# Shaping a minibinder for a hemerythrin-like protein

The target was a hemerythrin-like domain-containing protein from Pseudomonadota.

Target sequence: METITTLLSQQHHDCDKLFAQTEASVATTQWERATTDFDRFLAAMEQHFTREEQILFPQVENHMGHTGGPTAVMRMEHEQMRQIFTEMAACITHSDQEQYLGLAETLLILMQQHNAKEEQILYPMSDNLLSHQFPALLEQLHQPGNKV

Starting binder sequence: EQEEEKKEEEEFMENALKALEKFLDELFDDGTLDDKERKKFDKYIDEVEKIFKEAIESDDDDDIEEIFKNFWQKVFNIIDELFFFIFKRRRRR

Backbone model:
């Protein structure tokens, strides 16, 4: 049975795979491929973040009655990662392998910690509290997010 | 309205504690954490449980918002520490 946890954790796995593909292209200095792979990674990450920021997090925040709880931490970490994405894009544009791989090490740790907090805490918590909305809510989380 | 929102946040907090304990159980059962390490993280969970009890007992709206914020920060710090610890152990192998 599909849940918030299983649906969004699969999106994390899909993003992890694209991240690894991009790192491989950079490590072998295949810059045209690295550009394509990074663009796919970035699109997948932004799609995932947008689903959370526009659908999941507001549902949690509405139930809590404020925005200063766990979703504030997640939103801040999304912005941290977006800043790193910008730096990594510049590295690909300038064919800077060493800088890209250093940023990728940092991003890997941040993604793993971030994803763990969601998968172990936020997603199961959300499943417990939002399951009465699951047909409609889960359908929304499958749809392409709106870019702002 | 504020009492209903407090009850809903307390439910979120309770669910988060259950999820965190389940995660620690899983890491202990699969051998990722040993007995000493599990006891260390149990002490961190005891601290978070005290914050939860403080939230339940509070009747001051301004005070309780800070207690909620502190609770979520502590829960997420435990997850960050667990992953830092796991990474450190992998590097020693």
């Amino acid at each position: 049975m599909e849940t918030i946890t299983t649906l969004l954790s699969q999106q994390h796995h899909d993003c992890d795979k694209l991240f690894a593909q991009t790192e491989a292209s950079v490590a072998t200095t295949q810059w045209e491929r690295a550009t394509t792979d990074f663009d796919r990674f970035l699109a997948a990450m932004e799609q995932h973040f947008t689903r959370e920021e526009q659908i999941l997090f507001p549902q949690v925040e509405n139930h809590m009655g404020h925005t200063g709880g766990p979703t504030a931490v997640m939103r801040m970490e999304h912005e941290q990662m977006r800043q790193i994405f910008t730096e990594m894009a510049a590295c690909i544009t300038h064919s800077d392998q060493e800088q890209y791989l250093g940023l990728a090490e940092t991003l890997l740790i941040l993604m793993q910690q971030h994803n763990a907090k969601e998968e172990q805490i936020l997603y199961p918590m959300s499943d417990n509290l939002l399951s009465h909305q699951f047909p409609a809510l889960l359908e929304q989380l499958h749809q392409p997010g709106n870019k702002v | 309205e504020q009492e209903e929102e407090k009850k809903e946040e307390e439910e979120f907090m309770e669910n988060a504690l259950k999820a965190l304990e389940k995660f620690l159980d899983e890491l202990f059962d699969d051998g990722t954490l040993d007995d000493k390490e599990r006891k260390k993280f149990d002490k961190y969970i005891d601290e978070v449980e005290k914050i939860f009890k403080e939230a339940i007992e509070s009747d001051d709206d301004d005070d309780i918002e800070e207690i909620f914020k502190n609770f979520w920060q502590k829960v997420f710090n435990i997850i960050d520490e667990l992953f830092f610890f796991i990474f450190k152990r992998r590097r020693r192998r």

All structures and effects of sequence changes described here were predicted by computer, not measured.

## Helix 2 and the face of helix 3

The first variant, R38->M in the binder's helix 2, left predicted binding about the same. Neither arginine nor methionine made a consistent contact with the target, and the starting sequence remained the working design.

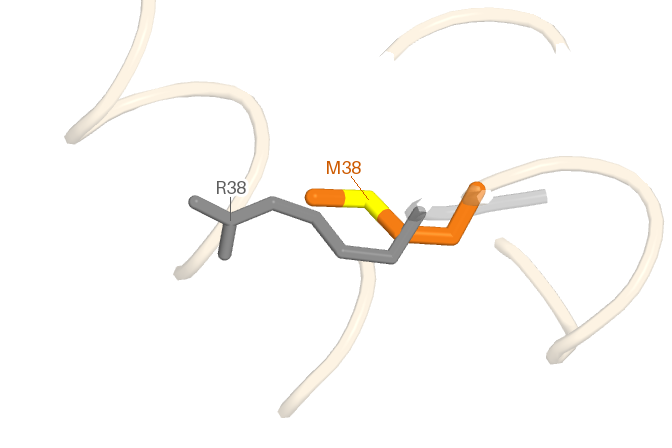
R38->M, with the old side chain gray and the new one orange; target residues, blue in close-ups, are too distant to appear here. Only one of the repeated predictions is pictured each time, with dashes for its possible hydrogen bonds; a bond that most other predictions lack is treated as absent in the text.

Combining F76->L and D80->K in helix 3 made the modelled interaction far weaker, with no reliable placement of the binder. F76 had rested against target P70, V73, M74, K117 and I121, while D80 had formed a salt bridge with K117. Leucine offers less packing surface and lysine could repel K117, so either might have contributed.

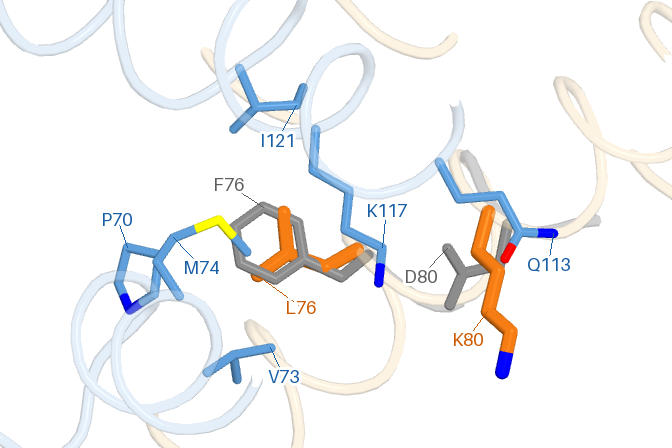
F76->L and D80->K beside target P70, V73, M74, Q113, K117 and I121.

With F83->E, the modelled interface improved, and this became the working design. Glutamate lay against target Q112, Q113 and A116, as phenylalanine had, and may have suited the polar glutamines better. Farther along, binder F84 gained contact with target I109 and binder R91 formed a salt bridge with target E105, although some packing around target H63, H66 and G69 was lost.

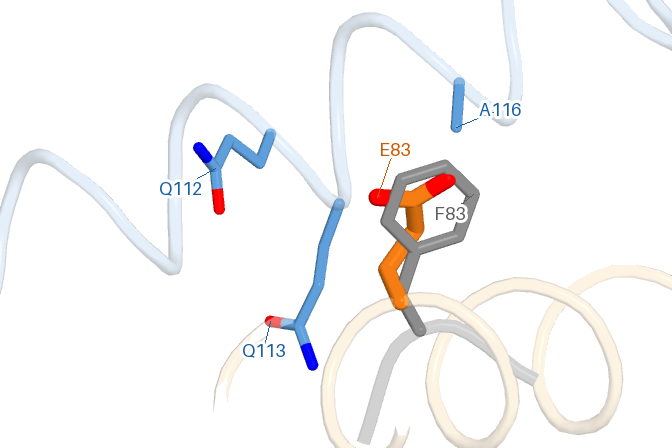
F83->E with target Q112, Q113 and A116.

## Around target Q120 and I121

Pairing F23->H in helix 1 with R91->Y in helix 3 made little difference to predicted binding, and neither was kept. Histidine preserved the packing against target Q120 and added a hydrogen bond to it. Tyrosine traded the salt bridge with target E105 for contact with L108. The effects could have cancelled, or both could have been small.

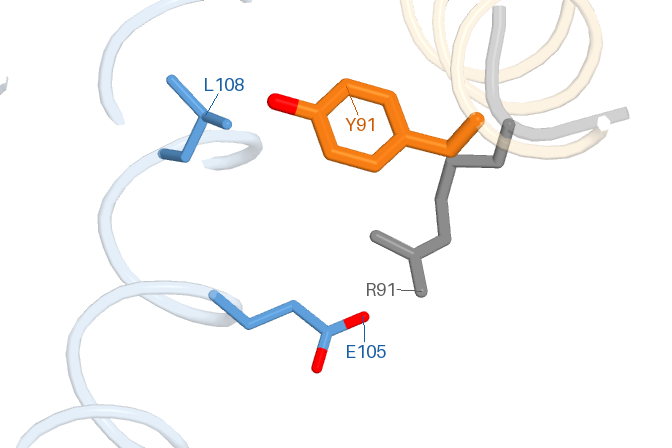
R91->Y with target E105 and L108.

A16->V in helix 1 made the design less likely to bind, by the model, so alanine stayed. It had only grazed target I121, whereas valine packed against it. Meanwhile binder V75 lost contact with I121, and binder W72 with target M64, suggesting that the branched side chain disturbed the surrounding fit.

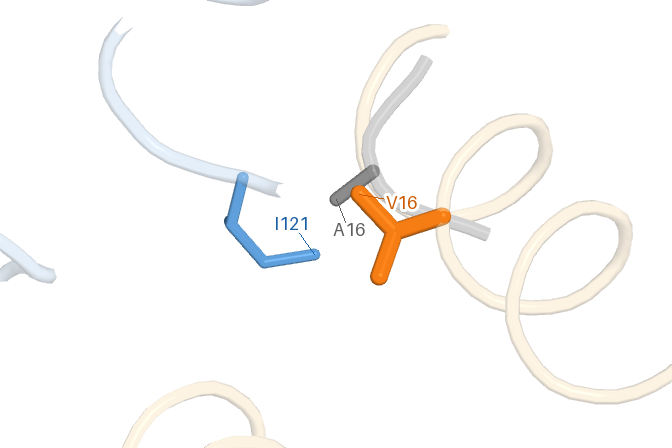
A16->V next to target I121.

After I79->Y in helix 3, the modelled interface deteriorated. Isoleucine had sat against target A116, K117 and I121; tyrosine kept the latter two but reached Q120 in place of A116. The larger ring may have been a poorer match for this compact patch.

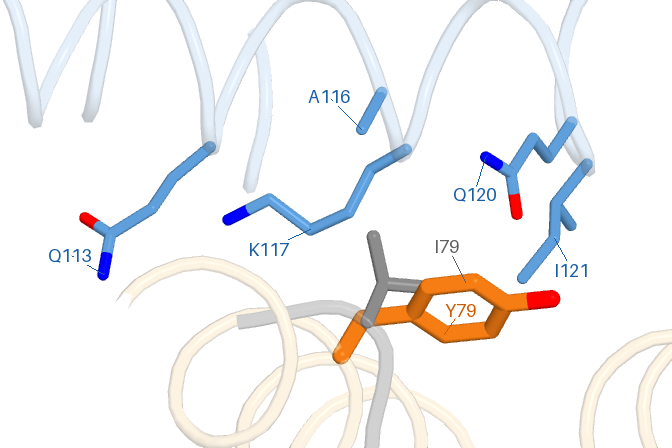
I79->Y among target Q113, A116, K117, Q120 and I121.

At the same position, I79->D gave far weaker predicted binding, and no dependable bound arrangement emerged. Although target K117 offered a positive charge nearby, shielding a carboxylate from water against nonpolar A116 and I121 was probably costly. The working design retained I79.

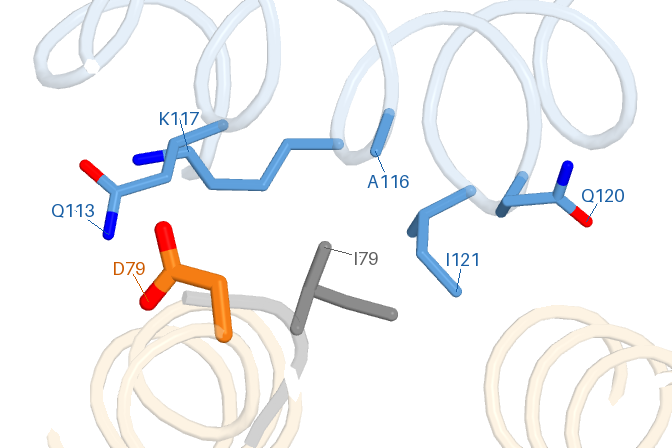
I79->D, overlaid on the earlier design's pose, with target Q113, A116, K117, Q120 and I121.

## Along helix 3 and its neighbours

F87->W, near the end of helix 3, left the modelled interaction about as strong as before and was not adopted. Phenylalanine had touched target L108 and I109, while tryptophan touched E105 and I109. The bigger ring shifted the contact without an evident benefit.

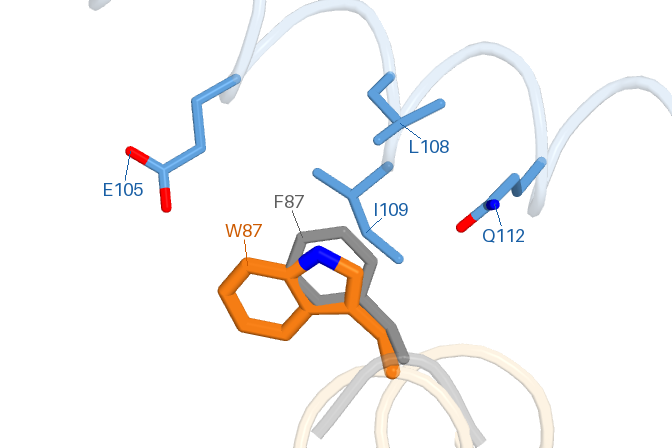
F87->W with target E105, L108, I109 and Q112.

A variant carrying N15->L and F76->D was about as likely to bind as the working design, by the model. Aspartate gave up the ring's contacts with target P70, M74 and I121, but still touched V73 and formed a salt bridge with K117, despite lying near negatively charged E77. In helix 1, leucine settled against target N128, which asparagine had only brushed, and binder F68 gained contacts with target M64, H66 and G69. These gains may have offset the missing ring. Neither change was carried forward.

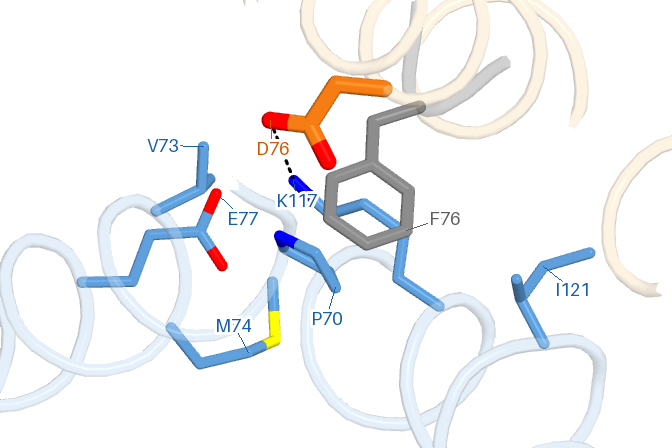
F76->D with target P70, V73, M74, E77, K117 and I121.

Predicted binding also held steady with V75->F, so valine remained. Both side chains packed against target I121. Elsewhere, gains and losses seemed to balance: binder E8 acquired a hydrogen bond to target H63, for example, while binder W72 lost target M64 and M125.

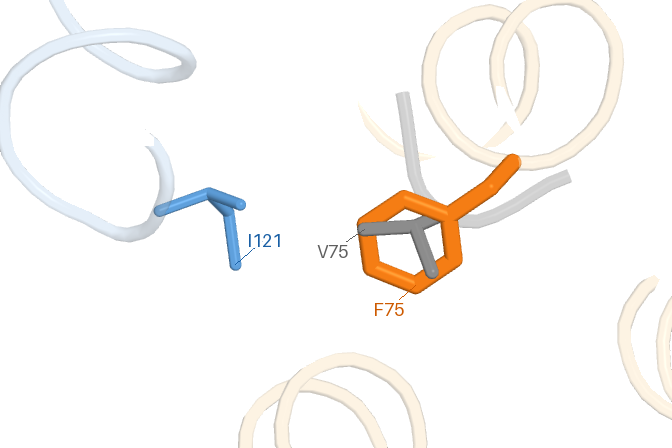
V75->F beside target I121.

## Helix 1 and the adjoining face of helix 3

E5->Q, near the start of helix 1, had no clear effect on predicted binding and was set aside. Glutamate had skimmed target M64 and G65, and glutamine made fuller contact with M64. That peripheral packing apparently counted for little.

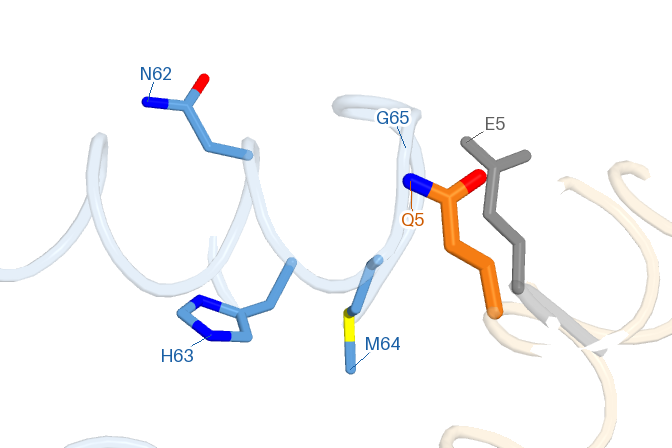
E5->Q near target N62, H63, M64 and G65.

When F76->D and I79->D were combined, the modelled interface deteriorated sharply, leaving no convincing placement of the binder. Both original side chains had covered target K117 and I121. The result was consistent with I79->D alone, so it revealed little about position 76.

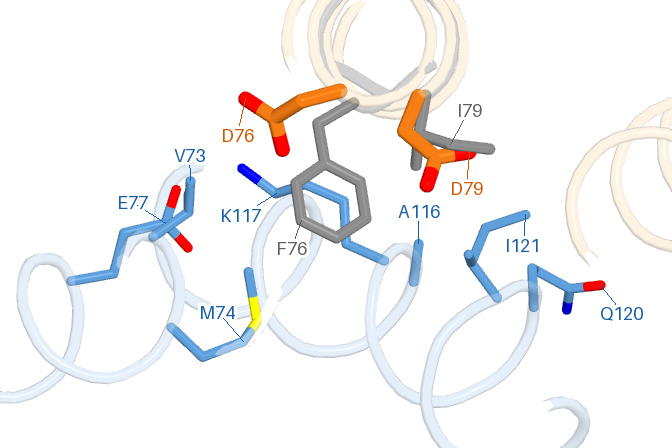
F76->D and I79->D, overlaid on the earlier design's pose, with target V73, M74, E77, A116, K117, Q120 and I121.

E9->M in helix 1 strengthened the modelled interaction and joined F83->E in the working design. Glutamate had touched target M64 and hydrogen-bonded to H66, a loop residue; methionine packed against H66 instead. Binder E65 also reached H66, and binder W72 regained target G69. A flexible, uncharged side chain may have let the loop fit more comfortably, even without the hydrogen bond.

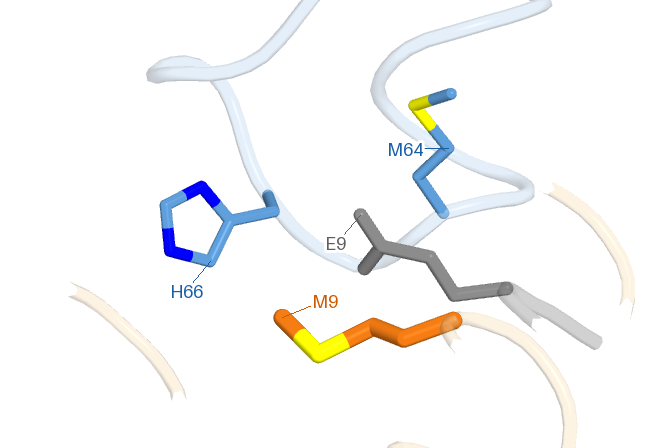
E9->M with target M64 and H66.

Back in helix 3, F87->E left predicted binding essentially unchanged and was not retained. The ring's packing against target L108 and I109 gave way to a hydrogen bond with Q112. Together with the tryptophan variant, this suggested an edge position that accepted quite different chemistries.

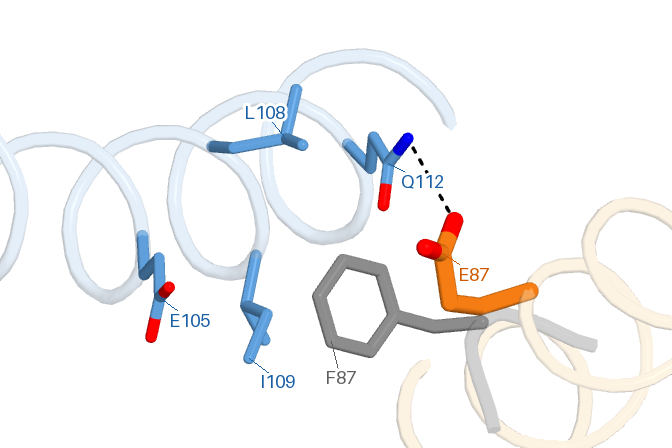
F87->E with target E105, L108, I109 and Q112.

With M9->L and F76->R, the design became far less likely to bind, by the model, and both were discarded. No trustworthy complex was available to show new contacts. Arginine would have brought positive charge close to target K117 and the nonpolar patch that F76 had covered. That was a plausible cause, but replacing the methionine against target H66 could also have mattered.

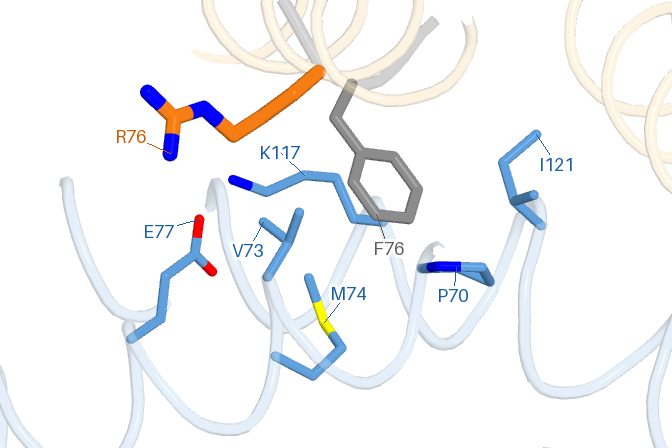
F76->R, overlaid on the earlier design's pose, with target P70, V73, M74, E77, K117 and I121.

The helix 1 changes E5->I and A19->L gave stronger predicted binding, and both entered the working design. A19 had scarcely reached target Q120 and I121, whereas leucine lay against nonpolar I121, P124 and M125. Position 5 went from a glancing touch on target G65 to no persistent contact. Leucine's added packing was therefore the likelier explanation, though neither change was tried alone.

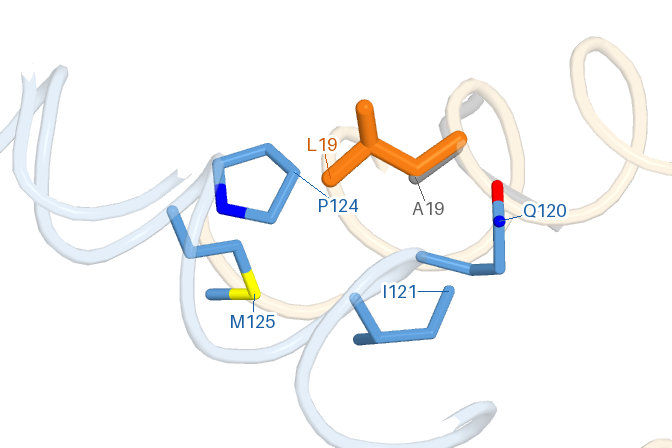
A19->L with target Q120, I121, P124 and M125.

## The interface as a whole

The best design carried E5->I, E9->M, A19->L and F83->E, and its predicted binding was far stronger than that of the starting sequence.

Final binder sequence: EQEEIKKEMEEFMENALKLLEKFLDELFDDGTLDDKERKKFDKYIDEVEKIFKEAIESDDDDDIEEIFKNFWQKVFNIIDELEFFIFKRRRRR

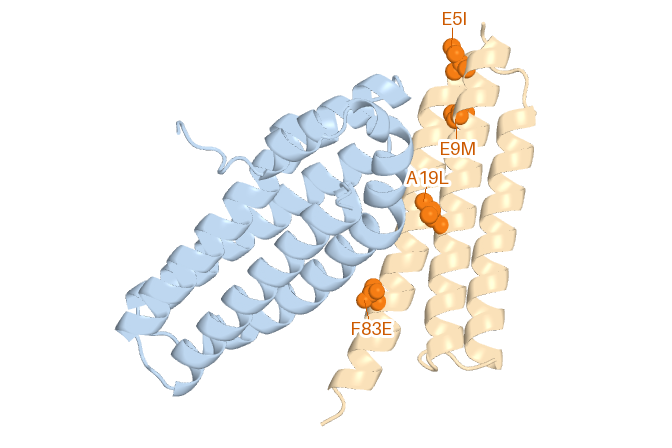
The final complex, with the target pale blue, the binder pale orange and side chains that differ from the start as orange spheres.

The predictions favored a hydrophobic face, built from helices 1 and 3, over target I121 and its surroundings. Binder I79 fitted against target A116, K117 and I121, with the aromatic W72 and F76 extending the cover to target P70. Leucine at binder position 19 appeared to suit target I121, P124 and M125. Binder F12 and F68 covered target M64, and methionine was preferred to glutamate at position 9, beside target H66.

Toward the end of helix 3, the predictions favored a more polar mix: glutamate at position 83 by target Q113, in a design with salt bridges from binder D80 to target K117 and from binder R91 to target E105. Position 87 accepted either an aromatic ring or glutamate.

The changes to avoid, by the model, were aspartate or tyrosine at position 79 and valine in place of the small A16. Positive charge at 76 or 80, near target K117, also looked risky, although it was only tried alongside other changes. The ring at 76 was not indispensable, since aspartate paired with target K117 was tolerated in the company of N15->L.